Reading a nanobody interface on endoribonuclease YbeY

A phenylalanine on a helix of endoribonuclease YbeY, from Alphaproteobacteria, marks this binding site. Leucines and isoleucines surround it, and arginines line a neighboring stretch of helix.

The target sequence: MQAIPSSGEPNRQGDVSILLTDDATIARLNADHRGKSGPTNVLSFPAHESAQDWLGDIAIAHGVVMREADERSIAPRDHLIHLLIHGFLHLHGYDHIDDEDAERMEAIERRALARLDIADPYAVGGRMND

The starting nanobody: QVQLQESGGGLVQPGGSLRLSCSASGSTSNIIDLGWYRQALGKQRELVANIIVGIITSYIDSVKGRFTISRDNAKNMVYLQMNSLKPEDTAVYFCNAEKLDPFSPEGLDEYWGQGTQVTVSS

Predicted starting complex, target first:
Amino acid sequence: MQAIPSSGEPNRQGDVSILLTDDATIARLNADHRGKSGPTNVLSFPAHESAQDWLGDIAIAHGVVMREADERSIAPRDHLIHLLIHGFLHLHGYDHIDDEDAERMEAIERRALARLDIADPYAVGGRMND
Amino acid sequence: QVQLQESGGGLVQPGGSLRLSCSASGSTSNIIDLGWYRQALGKQRELVANIIVGIITSYIDSVKGRFTISRDNAKNMVYLQMNSLKPEDTAVYFCNAEKLDPFSPEGLDEYWGQGTQVTVSS
């Protein structure tokens, strides 16, 4: 499976830059950005307000993606696509801090994934922890 | 509102190539999914290829290795390069966009072009 090449540097795709990285790197970003320890699956870094044509950055940990996909018995590609959509929604100001916001964000994710024949990621696995 | 207009269809022999273009105009920010569908006579419309969040390309199995989707953000254009065309690729091809809309009941609005005919025949 090759959705996004791993290079150790961001790979710009249109208005978004993606860094596919390892557990150690994303753990540092998680600590620096959110003050939390350990690796996480996806982080979003919205652009400055002055960057008119730029949405921001998404970082994804390949190792976390593979382990989570295995634990949930889902295709790693499907999980990666979900995490990218999730991160993209964060760059557009969506969040899941309370139940109403989470339900709204999850509904968008479900609909976008359904067009790709990717199963509802929230049917069993519960809410994203980010 | 988003307006989509396709071009580049036509008649081509088997094994030939065509490049479809889709021009997007209007409010094009917040597009989450941009791609191509096709509908053959008497069949249901089916996804062919799309670009998810501007980054991940996806293709149905029957076109993998033959078709390439790409986009030019500066021109608000999306393209479908179709190589090694076969008679079963004959269809009307539609450009499609799905856009985030916080005022929509489902959070998403969908937009379609009017279609461009591709005919693969000897």

Every structure here is computed, and each effect reflects how a model rates the interface, with nothing measured. Numbering runs sequentially along each chain, not by an antibody scheme. All changes are in the binder, and each design builds on, and is compared with, the current lead, initially the starting nanobody.

What happens with leucine in place of Asp33 in CDR1, plus arginine in place of Val53 and proline in place of Ile55 in CDR2?

Prediction: Binding is predicted to weaken greatly, and no reliable pose emerges. Asp33 originally forms a salt bridge with target Arg115, Val53 rests against target Ile85 and Phe88, and Ile55 meets target Gln13 and Ile18. Losing a charge pair, putting charge on a nonpolar surface or constraining the loop could each contribute.

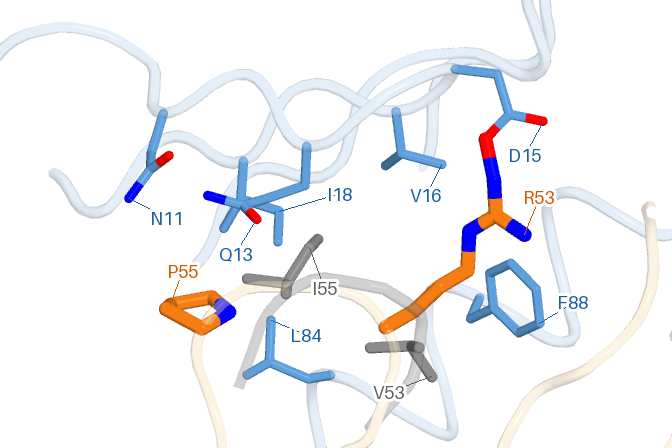
Arginine in place of Val53 and proline in place of Ile55 near target Gln13, Ile18 and Phe88, with old side chains gray, new ones orange and target residues blue. Throughout, dashed lines are the polar contacts of just the one model drawn; a bond that most other predictions lack is treated as absent in the text.

How does the binder fare with glutamate in place of Gly54 in CDR2 and arginine in place of Pro102 in CDR3?

Prediction: Predicted affinity is about unchanged, so the starting design remains the current lead. Gly54 only grazes the target, whereas Glu54 hydrogen-bonds to the backbone of target Asp15 but lies near its negative charge. Arg102 adds hydrogen bonds to the backbone of target His92 and Gly93. Gains and repulsion may cancel.

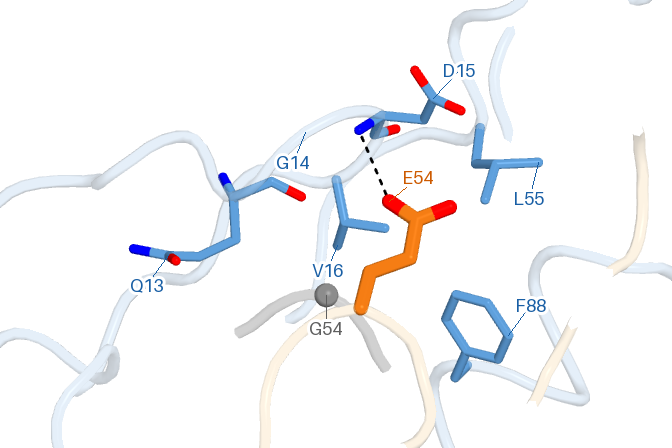
Glutamate in place of Gly54, beside target Gln13, Asp15 and Phe88.

What follows from isoleucine in place of Gly107 and methionine in place of Leu108, both in CDR3?

Prediction: This design is expected to be a weaker binder. Ile107 gains contact with target Ala107 and Ile108. However, Met108 lacks the backbone hydrogen bond Leu108 makes to target Arg111, and binder Glu106 loses its salt bridge there. Replacing flexible glycine may distort the loop.

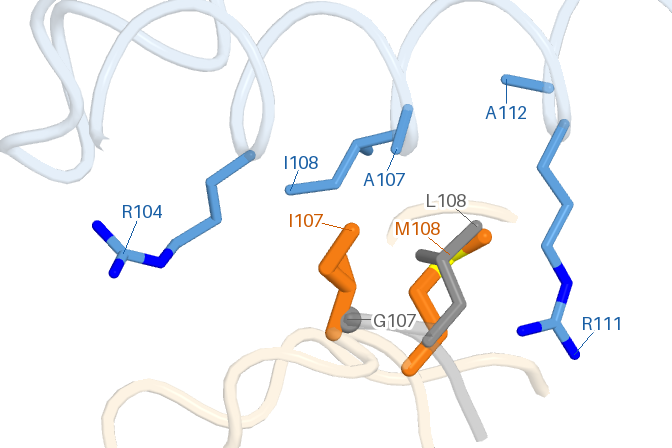
Isoleucine in place of Gly107 and methionine in place of Leu108, near target Ala107, Ile108 and Arg111.

What about leucine in place of Ile32 in CDR1, with aspartate in place of Glu106 and valine in place of Leu108 in CDR3?

Prediction: Predicted affinity holds roughly steady, and the current lead stays. Leu32 preserves the contact with target Phe88. The shorter Asp106 loses the salt bridge to target Arg111, while Val108 still touches that arginine but gives up the backbone hydrogen bond. Those polar links appear dispensable.

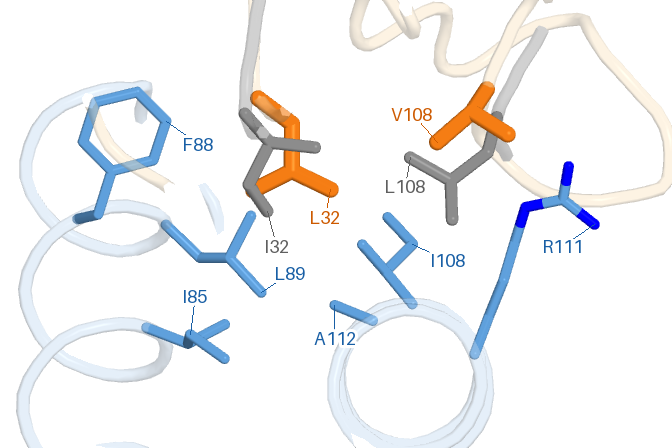
Leucine in place of Ile32 and valine in place of Leu108, near target Phe88, Ile108 and Arg111.

How does CDR3 respond to aspartate in place of Glu98 and phenylalanine in place of Leu108?

Prediction: The pair is predicted to strengthen binding, and this design becomes the current lead. Asp98 retains the salt bridges to target Arg111 and Arg115. Phe108 gives up contact with target Ile108 but lies against Arg111, a favorable partner for an aromatic ring. Binder Ser29, Ile32 and Ile52 newly reach target His92, Leu89 and Ala112, respectively, suggesting a closer overall fit.

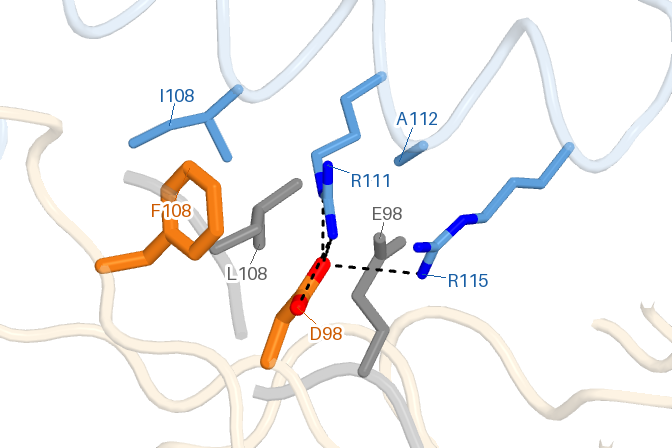
Aspartate in place of Glu98 and phenylalanine in place of Leu108, by target Arg111 and Arg115.

What comes of arginine in place of Ile55 and threonine in place of Ile56 in CDR2?

Prediction: Predicted affinity decreases sharply, and the model cannot place the binder with confidence. In the current lead, Ile55 covers target Gln13 and Ile18, and Ile56 covers target Ile81 and Leu116. Charged or polar replacements probably suit this largely hydrophobic patch poorly.

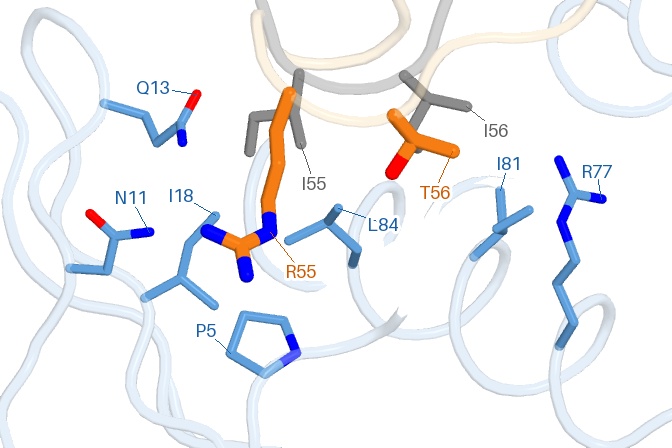
Arginine in place of Ile55 and threonine in place of Ile56, near target Gln13, Ile18 and Ile81.

What is the effect of leucine in place of Asn30, tryptophan in place of Val53 and serine in place of Asp98, one change in each CDR?

Prediction: A much weaker binder is expected, with no dependable pose. Asn30 had been touching target His92. Tryptophan may be too bulky for valine's spot against target Ile85 and Phe88, and neutral serine cannot replace the salt bridges to target Arg111 and Arg115.

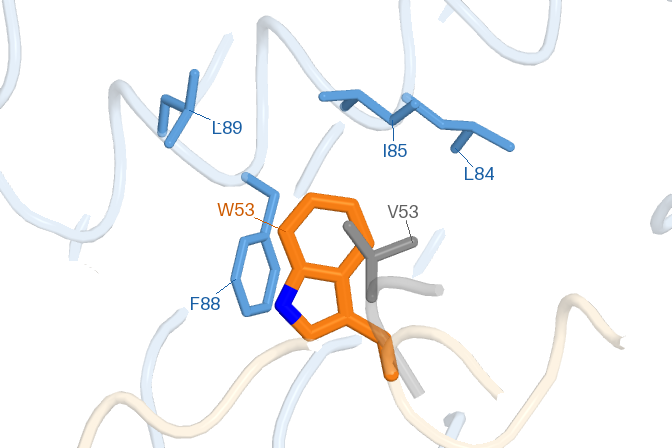
Tryptophan in place of Val53, laid onto the earlier design's pose near target Leu84, Ile85 and Phe88.

What happens with aspartate in place of Ser27 and valine in place of Ile31 in CDR1, plus threonine in place of Ser104 in CDR3?

Prediction: These changes are predicted to weaken binding substantially. The changed residues have little or no target contact before or after, so their own contacts do not explain it. Elsewhere, binder Ser29, Ile32 and Leu100 lose touch with target His92, Leu89 and Phe88, respectively, perhaps through altered loop shape.

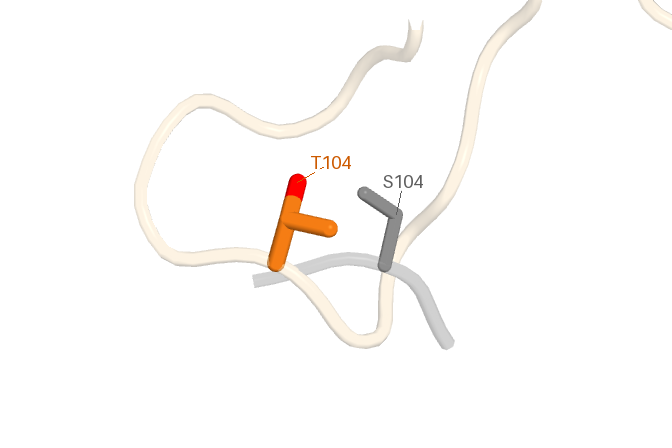
Threonine in place of Ser104, with no target residue close enough to be drawn.

How do tyrosine in place of Ile56 in CDR2 and glutamate in place of Asp98 in CDR3 affect the binder?

Prediction: Predicted affinity decreases. Tyr56 keeps isoleucine's contacts and adds target Gln2 and Leu84, while Glu98 still pairs with target Arg111 and Arg115. Yet binder Glu110 loses its salt bridges to those arginines, and binder Ile32 leaves target Leu89. The larger side chains may disturb the fit elsewhere.

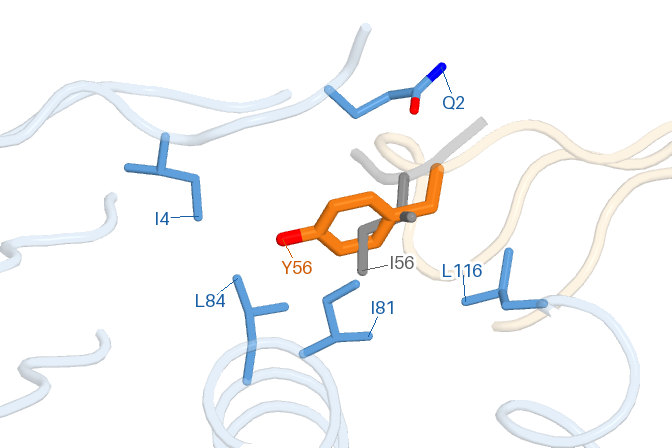
Tyrosine in place of Ile56, among target Gln2, Ile81, Leu84 and Leu116.

What results from threonine in place of Ile56 in CDR2, with glutamine in place of Asn96 and tyrosine in place of Asp101 in CDR3?

Prediction: The design is expected to be a far weaker binder, and its pose is uncertain. In the current lead, Asn96 only brushes target Arg115, and Asp101 bonds through its backbone to target Tyr94. Threonine again reduces the nonpolar surface offered to target Ile81 and Leu116, a plausible cause, though never tested alone.

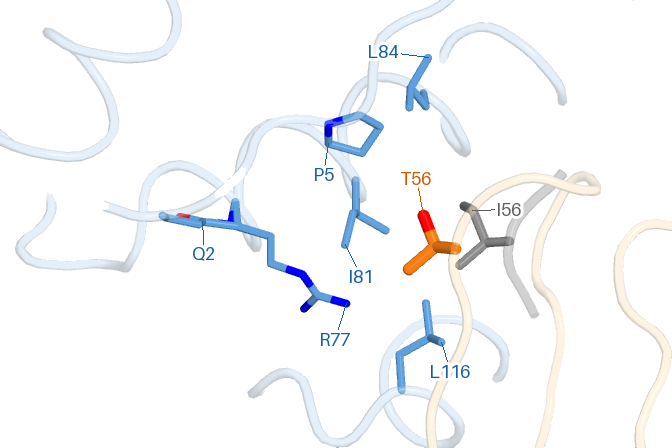
Threonine in place of Ile56, near target Ile81, Leu84 and Leu116.

What about asparagine in place of Ser29 and tyrosine in place of Asp33 in CDR1, with tyrosine in place of Leu100 in CDR3?

Prediction: Binding is predicted to weaken, and the pose shifts. Asn29 loses the backbone hydrogen bond to target His92, and Tyr33 touches target Arg115 without a salt bridge. Leu100 nestles among target Phe88, Leu89, His92, Tyr94 and Ile108, whereas Tyr100 meets only target Arg104 and Ile108, suggesting that the ring fits that hollow poorly.

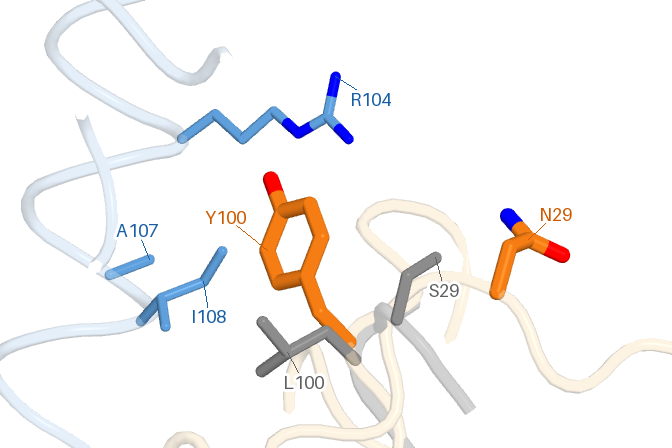
Tyrosine in place of Leu100 and asparagine in place of Ser29, with the old binder laid onto the new pose, near target Arg104, Ala107 and Ile108.

What follows from valine in place of Ile52 in CDR2 and lysine in place of Pro102 in CDR3?

Prediction: Predicted affinity increases, making this the current lead. Val52 gives up target Ala112 but keeps Ile85 and Leu116. Lys102 retains the backbone hydrogen bond to target Arg104 and adds one to target Tyr94. Unlike proline, lysine has a backbone NH to donate, which may matter more than its charge.

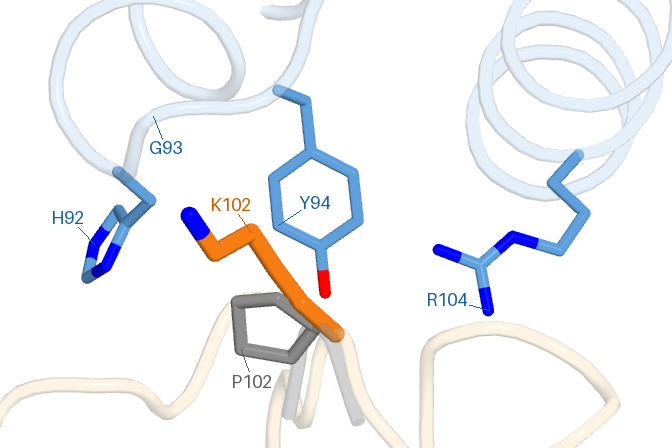
Lysine in place of Pro102, beside target Gly93, Tyr94 and Arg104.

How does the binder fare with isoleucine in place of Val53 in CDR2, plus serine in place of Lys99 and isoleucine in place of Ser104 in CDR3?

Prediction: It is expected to be a stronger binder and takes over as the current lead. Ile53 keeps target Ile85 and Phe88 and extends to Leu84. Position 99 has no lasting contact either way, and Ile104 loses a backbone hydrogen bond to target Arg104. Fuller hydrophobic packing is a likely explanation, though not an isolated one.

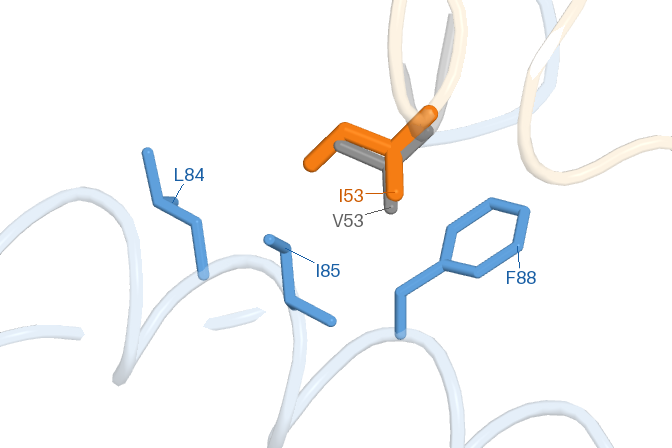
Isoleucine in place of Val53, against target Leu84, Ile85 and Phe88.

What comes of lysine in place of Ile53 and aspartate in place of Thr57 in CDR2, with aspartate in place of Asn96 in CDR3?

Prediction: A large decrease in affinity is predicted. Lys53 keeps target Phe88 but loses Leu84 and Ile85, and position 57 remains peripheral. Asp96 turns a hydrogen bond with target Arg115 into a salt bridge, which apparently cannot offset putting charge on the hydrophobic patch.

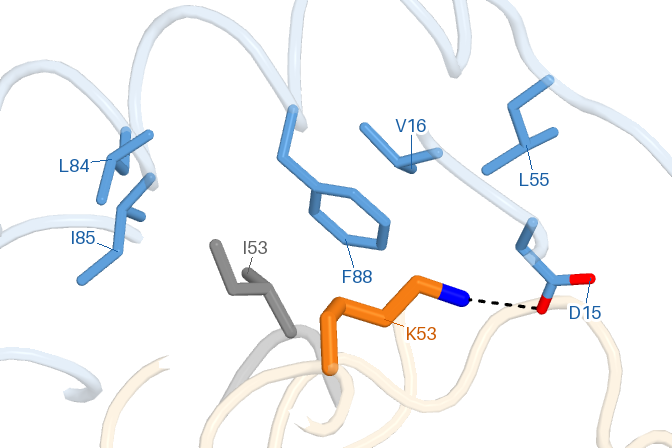
Lysine in place of Ile53, near target Leu84, Ile85 and Phe88.

What happens with isoleucine in place of Val52 in CDR2 and proline in place of Lys102 in CDR3?

Prediction: Restoring these starting residues is predicted to weaken binding. Ile52 regains target Ala112, but Pro102 lacks the backbone hydrogen bonds to target Tyr94 and Arg104. This supports valine and lysine as a pair without separating their contributions.

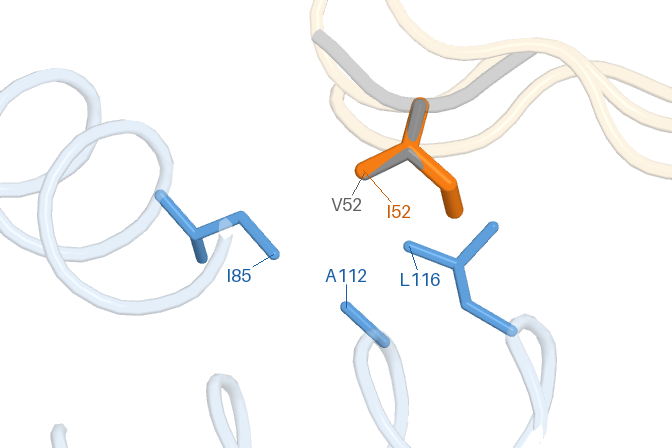
Isoleucine in place of Val52, near target Ile85, Ala112 and Leu116.

What is the effect of leucine in place of Ile56 and aspartate in place of Ser58 in CDR2?

Prediction: Predicted affinity decreases. Leu56 keeps target Ile81 but trades Met1 and Leu116 for Leu80 and Leu84. Asp58 only skims target Leu116, which Ser58 rests against. Uncovering that leucine may be the cost.

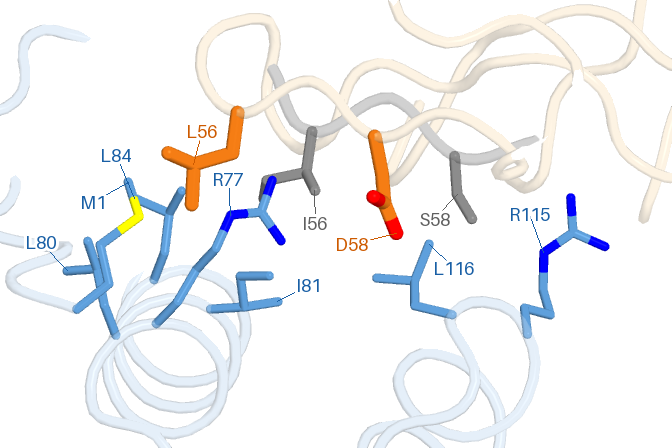
Leucine in place of Ile56 and aspartate in place of Ser58, near target Ile81, Leu84 and Leu116.

The best design overall carries Val52, Ile53, Asp98, Ser99, Lys102, Ile104 and Phe108. Its modelled interface is confident, and it is expected to be a much stronger binder than the starting nanobody.

Its sequence: QVQLQESGGGLVQPGGSLRLSCSASGSTSNIIDLGWYRQALGKQRELVANIVIGIITSYIDSVKGRFTISRDNAKNMVYLQMNSLKPEDTAVYFCNADSLDKFIPEGFDEYWGQGTQVTVSS

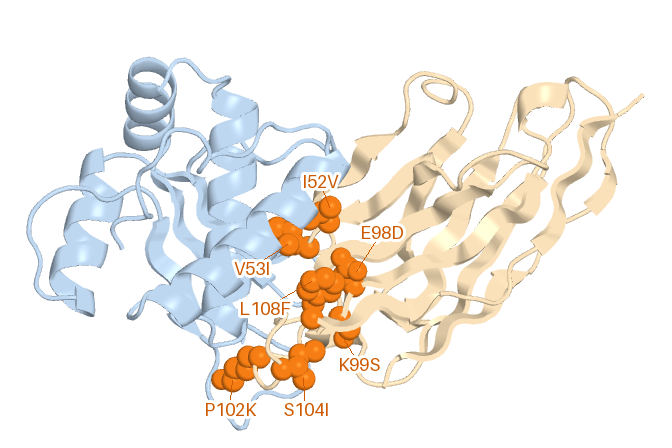
The whole final complex, with the target pale blue, the binder pale orange and side chains that differ from the start as orange spheres.

The predictions favor medium-sized aliphatic side chains over the target's hydrophobic patch. Binder Val52, Ile53, Ile55 and Ile56 cover target Ile18, Ile81, Leu84, Ile85, Phe88 and Leu116, while binder Ile32 and Leu100 close in on target Phe88 and Leu89. Facing target Arg111 and Arg115, they favor acidic residues at binder positions 33, 98 and 110, with phenylalanine at 108. Binder position 102 appears to suit a residue whose backbone can bond to target Tyr94.

Because the changes come in groups, these preferences are inferences. The predictions argue against charge or great bulk at binder position 53, replacing the isoleucines at 55 and 56, tyrosine at 100, and removing the acids at 33 and 98. Even mild changes at the edge of the interface can accompany a large predicted loss.